A tyrosine near the end of a helix was the landmark of this site, offering an aromatic face to cover and a hydroxyl to pair with. It belonged to the target, a response regulator transcription factor from a Chloroflexota bacterium, possibly represented here by a single domain. All the structures and effects below are model-based predictions, and none was measured experimentally.

Target sequence: MPQANYLLVSQNDALGQVLGHALNARWANLSTAQNSDEAFRYLERDQVEAIFVDARDVSECKPLRSRWRGPIVLLFNGDTKSAALRGYQIGADLALAIPCDSRELVARVRALTRRIALQPS

Starting sequence of the 66-residue minibinder: SLREKAIAFIKEFIEVGLEQLKSFSKEVKRRMWRSVLSLSPDENEGLSLEEFLRLMDEAIAAAEAQ

A model of the two together, with the target as the first chain:
């Protein structure tokens, strides 16, 4: 079974721990970065299937989008569709409310990755 | 169906930010379209970008008529 690698851009260590634990139950590894500069250092050494961005750091989507072509997933608390609109505007490909079922989260992200690969334009 | 999911998706964003949604470029709308595609894990269930854009235009027009 191939293990998926993900990267979280967030200054919230608790989010990284909770998300990382949930993803490990679904055969996925999570690494963390505090900002886009740290994320790019990670990407120089390793591949990831998707980058998660904490909604509190939504401004990090723009530099990520400009230099990285993979799926960017915005994570937001509660029912904040206005944050999702801004996320799409600055480069996110998916916005997911947390907390959510880790099985569903991984399924949504993997479906996104497949759909982007099949329809790159 | 994925078409029905797309309509529901668009309507939720109209309720939150119609003017913002109207201002989005095609590139931004393409990202929203990709998000809608991810709602179905079945790769055989599809919705073209052109159809998604038409659904969005129709929903926006309907909202403005009210």
């Amino acid at each position: 079974m191939p293990q998926a690698n993900y990267l979280l851009v967030s200054q919230n260590d608790a989010l990284g721990q909770v998300l990382g634990h949930a993803l490990n139950a679904r055969w996925a590894n999570l690494s963390t970065a505090q900002n886009s500069d740290e994320a790019f250092r990670y990407l120089e050494r390793d591949q990831v299937e998707a980058i998660f961005v904490d909604a509190r750091d939504v401004s990090e989507c723009k530099p990520l989008r400009s230099r990285w072509r993979g799926p960017i997933v915005l994570l937001f608390n509660g029912d904040t569709k206005s944050a999702a609109l801004r996320g799409y505007q600055i480069g996110a490909d998916l916005a997911l409310a947390i907390p959510c079922d880790s099985r569903e989260l991984v399924a949504r992200v993997r479906a996104l990755t497949r759909r982007i690969a099949l329809q790159p334009s | 169906s994925l078409r029905e999911k797309a309509i529901a998706f668009i309507k939720e964003f109209i309720e939150v930010g119609l003017e913002q949604l109207k201002s989005f470029s095609k590139e931004v709308k393409r990202r929203m379209w990709r998000s809608v595609l991810s709602l179905s894990p079945d790769e055989n269930e599809g919705l073209s970008l052109e159809e998604f854009l038409r659904l969005m235009d129709e929903a926006i027009a309907a909202a403005e008529a009210q």

That tyrosine, target Y88, was surrounded by binder F9, F13, V28, M32 and S35. The binder's first two helices lay against target K81 through Q89. Its third helix and the following loop reached across to target R108, R114, R115 and the end of the chain. Each mutant was made from the best design so far, the current lead, and compared with it.

Against the target, the F13Y+S38E mutant was predicted to perform worse than the current lead. In the first helix, Y13 kept phenylalanine's contacts with target A84, L85 and Y88 but lost K81. In the third, S38 had hydrogen-bonded to target R108 beside A111 and L112, whereas E38 touched only L112. Glutamate formed no salt bridge with the arginine and may have been too long for the space, although either mutation could have been responsible.

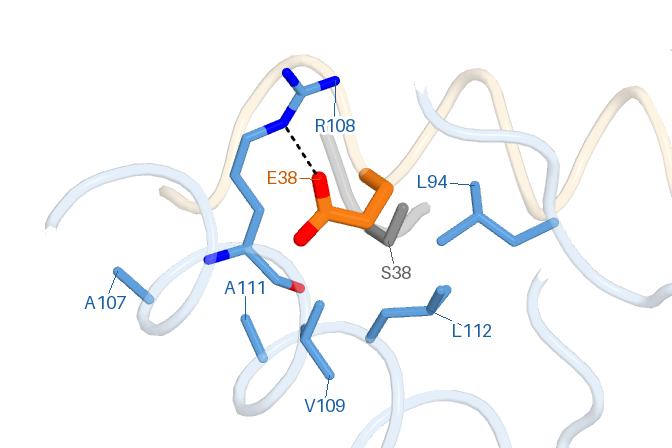
S38E near target R108, A111 and L112, with the old side chain in gray, the new one in orange and target residues in blue. In every panel, a dashed line is a polar contact in that particular model; a bond that most other predictions lack is treated as absent in the text.

Were the binder to take on E12Q+R31E, the predicted result would be a large loss of binding. E12 had formed a salt bridge with target K81. R31, in the third helix, had hydrogen-bonded to the backbone of target Y88 and Q89 while lying against G91 and D93. The mutant could not be placed reliably, but an acid would plausibly be unwelcome among backbone carbonyls and beside an aspartate.

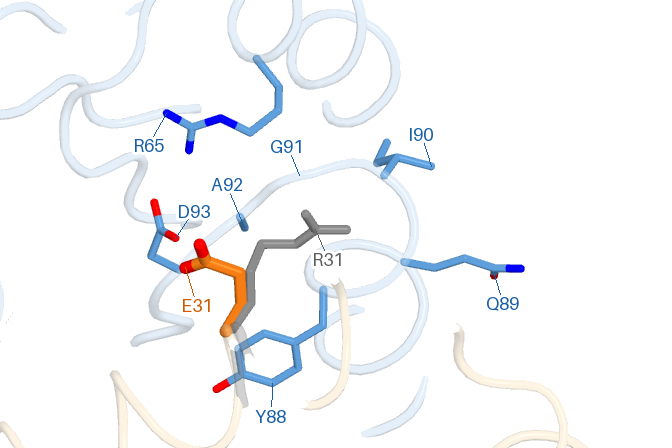
R31E, laid onto the earlier design's pose, near target Y88, Q89, G91 and D93.

V28F+P41E left the binder's modelled hold on the target far looser. V28, in the third helix, had rested against target Y88 and Q89, while P41 in the loop only grazed R114. No dependable arrangement emerged. The phenyl ring may have crowded the interface, or removing proline may have loosened the loop.

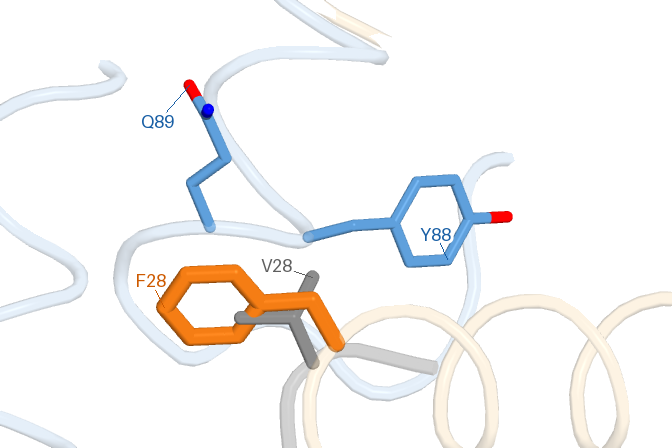
V28F beside target Y88 and Q89.

With R34L+S38Y, binding was expected to decrease sharply relative to the current lead. Binder R34 had hydrogen-bonded to the backbone of target P120 and S121, and leucine found no lasting contact. Y38 lay against target A111, L112 and R115 and bonded to R108 through its backbone. Binder R31 also lost its hold on target Q89 and G91, suggesting that the third helix had been disturbed.

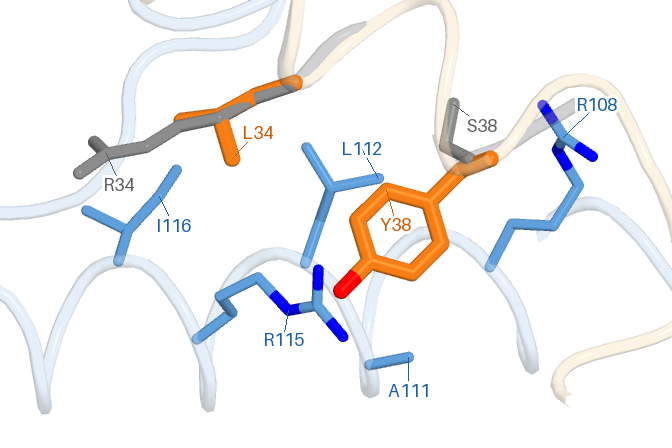
S38Y+R34L, with the old binder laid onto the new pose, near target R108, A111, L112 and R115.

V28M+L37K pushed predicted binding downward. M28 kept valine's contact with target Q89 but lost Y88. Further along the third helix, K37 lay against target R115 as leucine had and gained a backbone hydrogen bond to it, but also brought a positive charge close to that arginine. Repulsion and poorer coverage by residue 28 were both plausible costs.

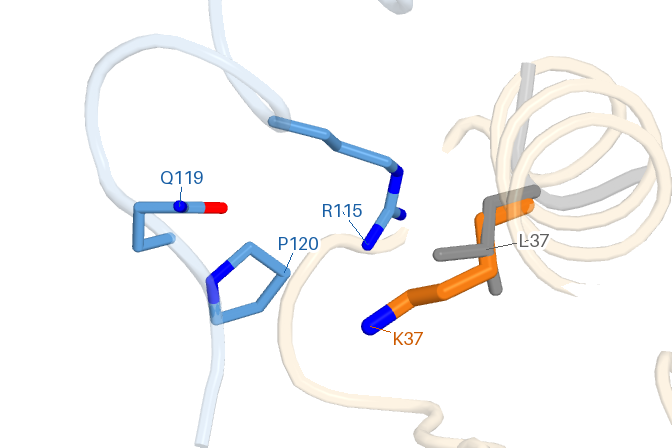
L37K near target R115, Q119 and P120.

If tested, R31Q should come out far behind the current lead, according to the prediction. With this mutation alone, the binder no longer settled convincingly on the target. Glutamine can donate hydrogen bonds, but it is shorter than arginine and neutral. Reach and charge therefore seemed important for engaging the backbone of target Y88 and Q89, where exposed carbonyls at a helix end attract a cation.

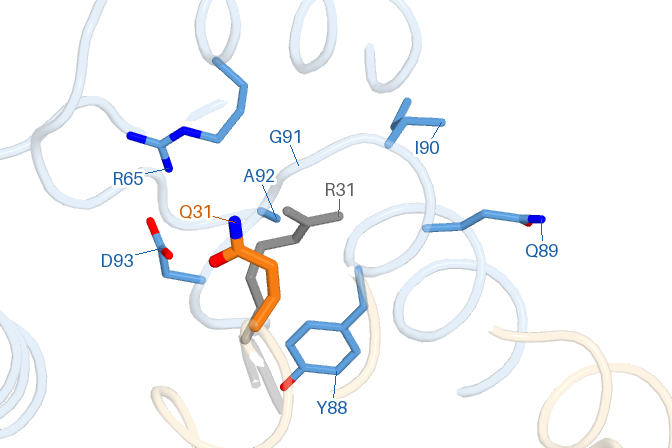
R31Q near target Y88, Q89, G91 and D93.

The R34A+S38Q mutant was computed to perform far worse than the current lead. A34 could not replace arginine's bonds to the target's tail. Q38 still touched target A111 and L112, but hydrogen-bonded to the L112 backbone in place of R108, and binder L39 lost R108 too. The results so far were consistent with a need for a small residue at 38, though it had never been changed alone.

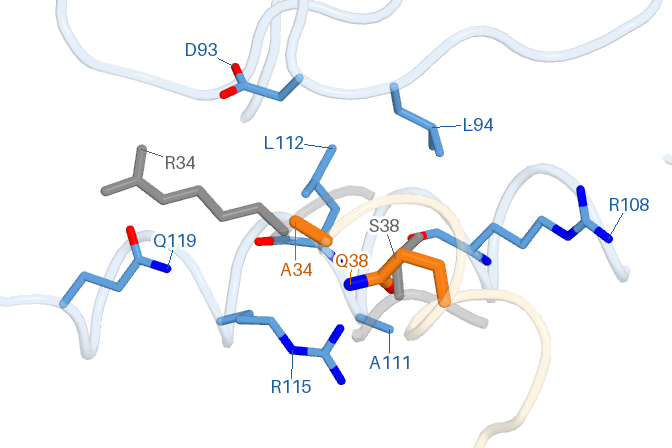
S38Q+R34A near target R108, A111, L112 and Q119.

Giving the binder F9V+R31D was predicted to cause a large loss of binding, and the mutant's position on the target was uncertain. Valine removed the first-helix ring that had met target Y88, while aspartate put a short acid in place of the arginine beside target D93. Since replacing R31 alone had been so damaging, little could be inferred about F9.

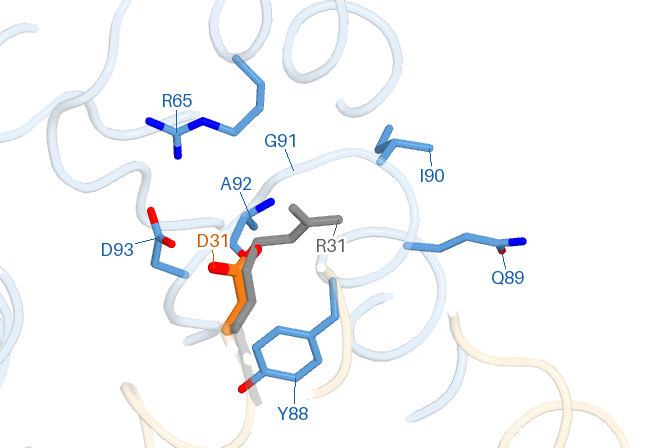
R31D, laid onto the earlier design's pose, near target Y88, Q89, G91 and D93.

E12D+E43P left the modelled hold on the target tighter, and this mutant became the current lead. Salt bridges from binder E12 to target K81 and from E43 to R114 disappeared, with D12 only brushing K81 and P43 only brushing R115. Binder S35 gained a backbone hydrogen bond to target R108. The contacts did not readily explain the gain, although proline may have stiffened the loop in a useful shape.

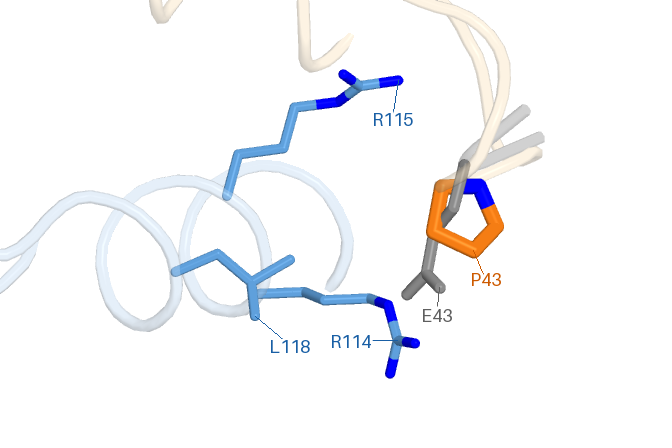
E43P near target R114, R115 and L118.

With F13M, binding was expected to increase relative to the current lead, and the mutation was carried forward. Phenylalanine had touched target A84, L85 and Y88, whereas methionine touched only L85. The benefit thus did not come from wider contact. A flexible, unbranched side chain may have fitted against this helix more easily than a rigid ring.

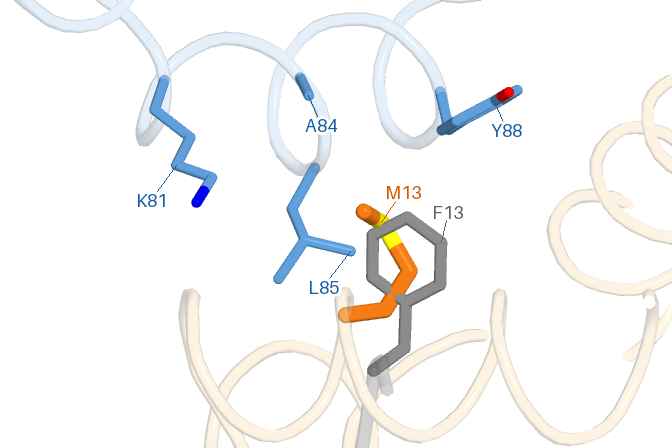
F13M beside target K81, A84, L85 and Y88.

L18V+L39S moved predicted binding little in either direction, so the current lead was retained. Residue 18, in the second helix, had no consistent target contact before or after. At the end of the third helix, S39 touched target R108 as leucine had, and binder R34 gained contacts with target Q119 and S121. A large hydrophobic side chain appeared unnecessary at 39.

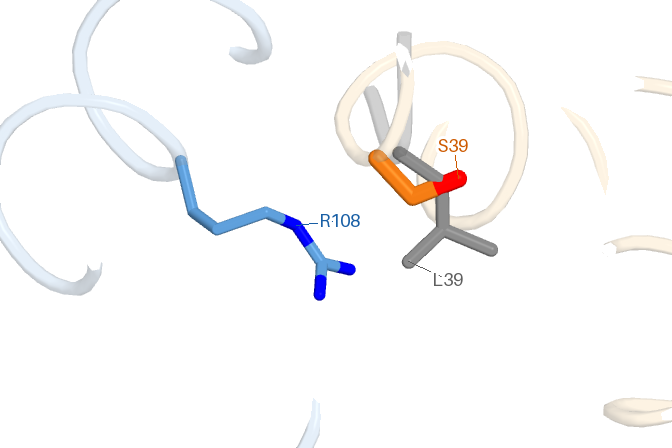
L39S beside target R108.

V16L+L21H was predicted to come out behind the current lead. In the first helix, V16 had touched target K81, S82 and L85, but L16 kept only L85. H21 lost leucine's marginal contact with L85. Nearby, binder M13 shifted from target L85 to Y88, and Q20 lost both L85 and its hydrogen bond to Q89. This rearrangement around L85 may have been costly, but could not be assigned to either mutation.

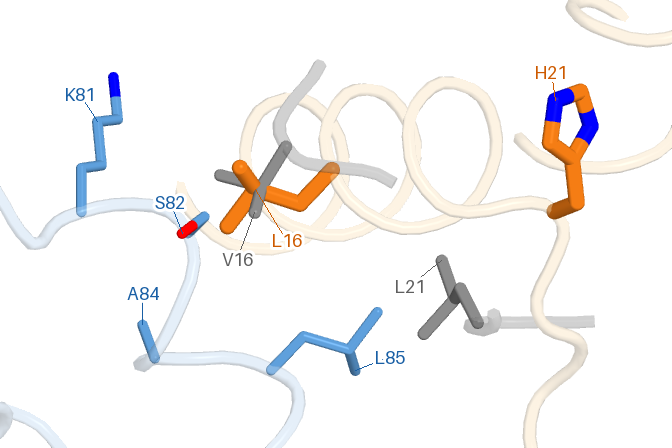
V16L+L21H near target K81, S82, A84 and L85.

Against the target, the R31M mutant performed far worse than the current lead in the prediction, and no trustworthy complex was obtained. Methionine preserves much of arginine's length but cannot donate side-chain hydrogen bonds to the backbone of target Y88 and Q89. Merely filling the space beside target G91 and D93 seemed insufficient.

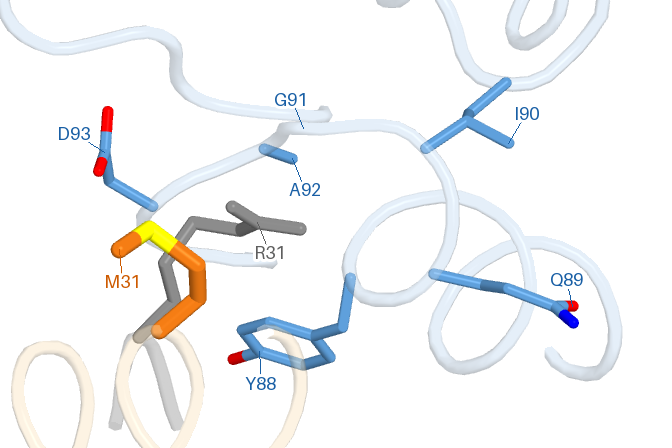
R31M near target Y88, Q89, G91 and D93.

Were the current lead, now carrying D12, M13 and P43, to take on R31Q, the expected result would be a large loss of binding. As in the starting background, the binder could not be positioned with any certainty. Gains elsewhere had apparently not relieved its dependence on arginine's bonds to the target backbone.

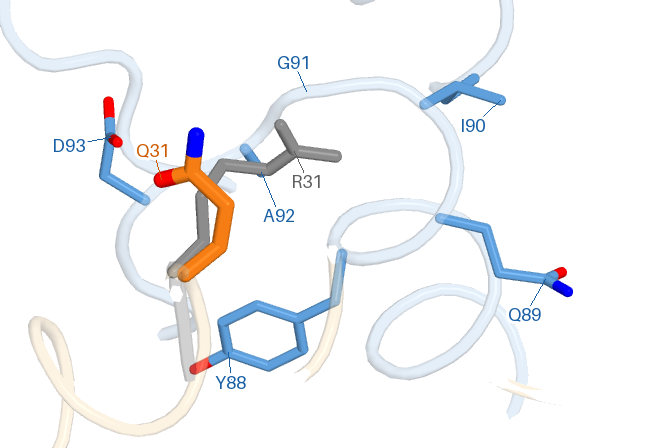
R31Q near target residues Y88 through D93.

Q20Y left the predicted hold about as it was, and the mutation was not kept. In the second helix, Q20 had touched target L85 and hydrogen-bonded to Q89. Tyrosine gave up that bond but lay across L85, R86 and Q89, so broader contact may have offset the lost polar interaction.

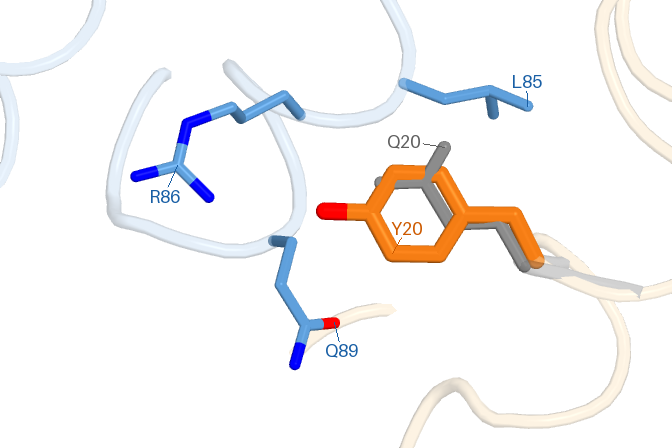
Q20Y beside target L85, R86 and Q89.

With M13Q, binding was expected to stay level with the current lead, which kept its methionine. Glutamine touched target L85 just as methionine had, and binder W33 gained contact with target Q119. Both side chains are flexible and similar in length, suggesting that shape mattered more than hydrophobicity at 13.

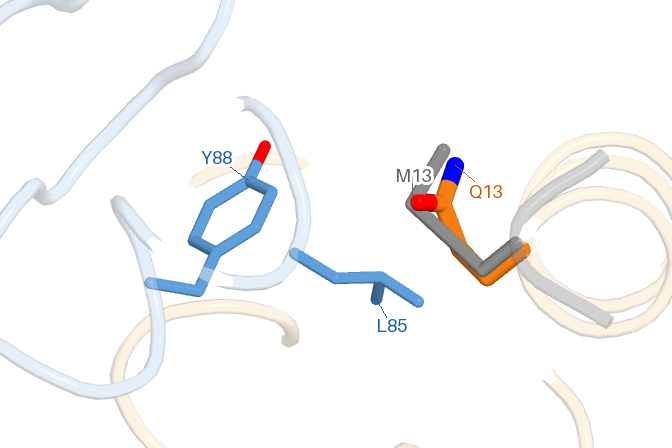
M13Q beside target L85 and Y88.

V16L+Q20L pushed predicted binding upward, making this mutant the current lead. L16 touched target K81 and L85, giving up S82, while L20 kept L85 without glutamine's bond to Q89. Binder R30 and W33 also picked up contacts with target S121 and Q119. The leucines plausibly made a better nonpolar cover for L85. Because V16L had fared worse alongside L21H, its partner seemed to matter, but neither leucine was tried alone.

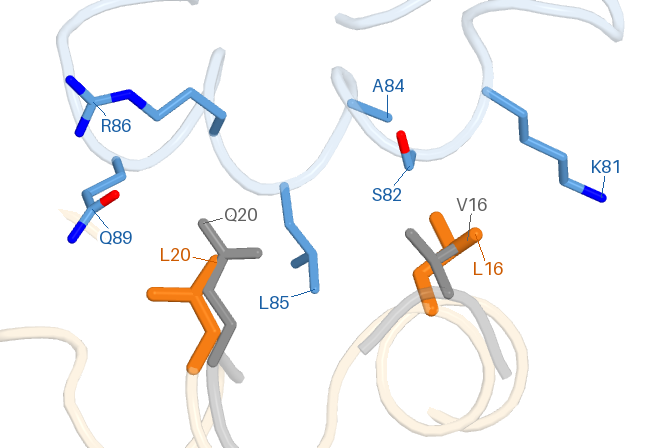
V16L+Q20L near target K81, S82, L85 and Q89.

If tested, R30E+S35T should fall far behind the current lead, by the model's account. In the third helix, E30 lost arginine's contact with target S121. S35 had hydrogen-bonded to target Y88 and, through its backbone, to R108. T35 lost both, bonding instead to the D93 backbone while still touching L94. Binder V28 also lost target Y88, and R31 its bond to A92. Threonine's extra methyl may have shifted the helix, although the charge reversal at 30 could have contributed.

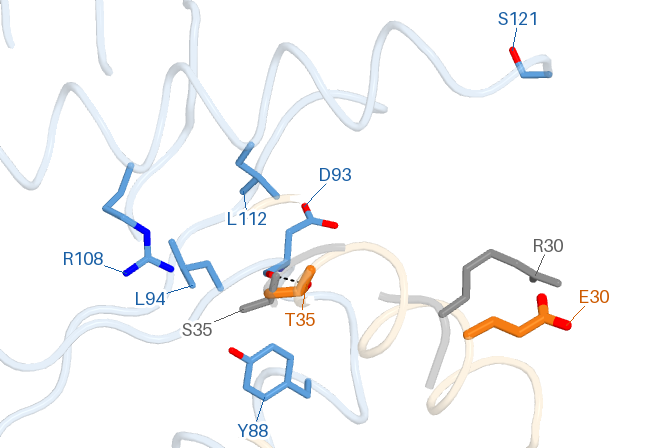
S35T+R30E near target Y88, D93, L94, R108 and S121.

The best design overall was therefore E12D+F13M+V16L+E43P+Q20L. It was predicted to bind far better than the starting design, with a confidently modelled interface.

Final sequence: SLREKAIAFIKDMIELGLELLKSFSKEVKRRMWRSVLSLSPDPNEGLSLEEFLRLMDEAIAAAEAQ

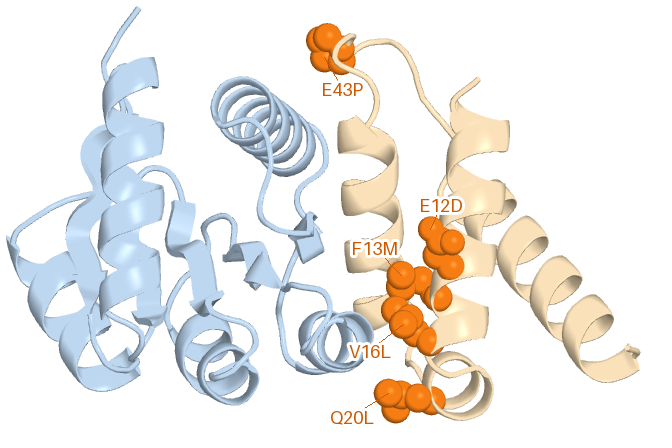
The final complex, with the target in pale blue, the binder in pale orange and side chains that differ from the start as orange spheres.

Above all, the predictions favored arginine at binder position 31, hydrogen-bonded to the backbone of target Y88, Q89 and A92. Every replacement, whether acidic, polar or nonpolar, fared far worse. They also favored keeping serine at 35 and 38 to engage target Y88 and R108, and arginine at 34 to reach the target's tail, although that evidence came only from paired mutations.

Around target L85 and Y88, the favored surface was largely nonpolar: a flexible methionine or glutamine at 13, leucines together at 16 and 20, and the original F9, F24, V28 and M32. Near target R114 and R115, the preferred design relied on backbone hydrogen bonds from L37 and the loop containing P43, and did without its original salt bridges at both 12 and 43. Beyond replacing R31, the changes to avoid, each seen only in combination, were larger side chains at 28, 35 and 38, an acid at 30, histidine at 21 and a positive charge at 37 beside target R115.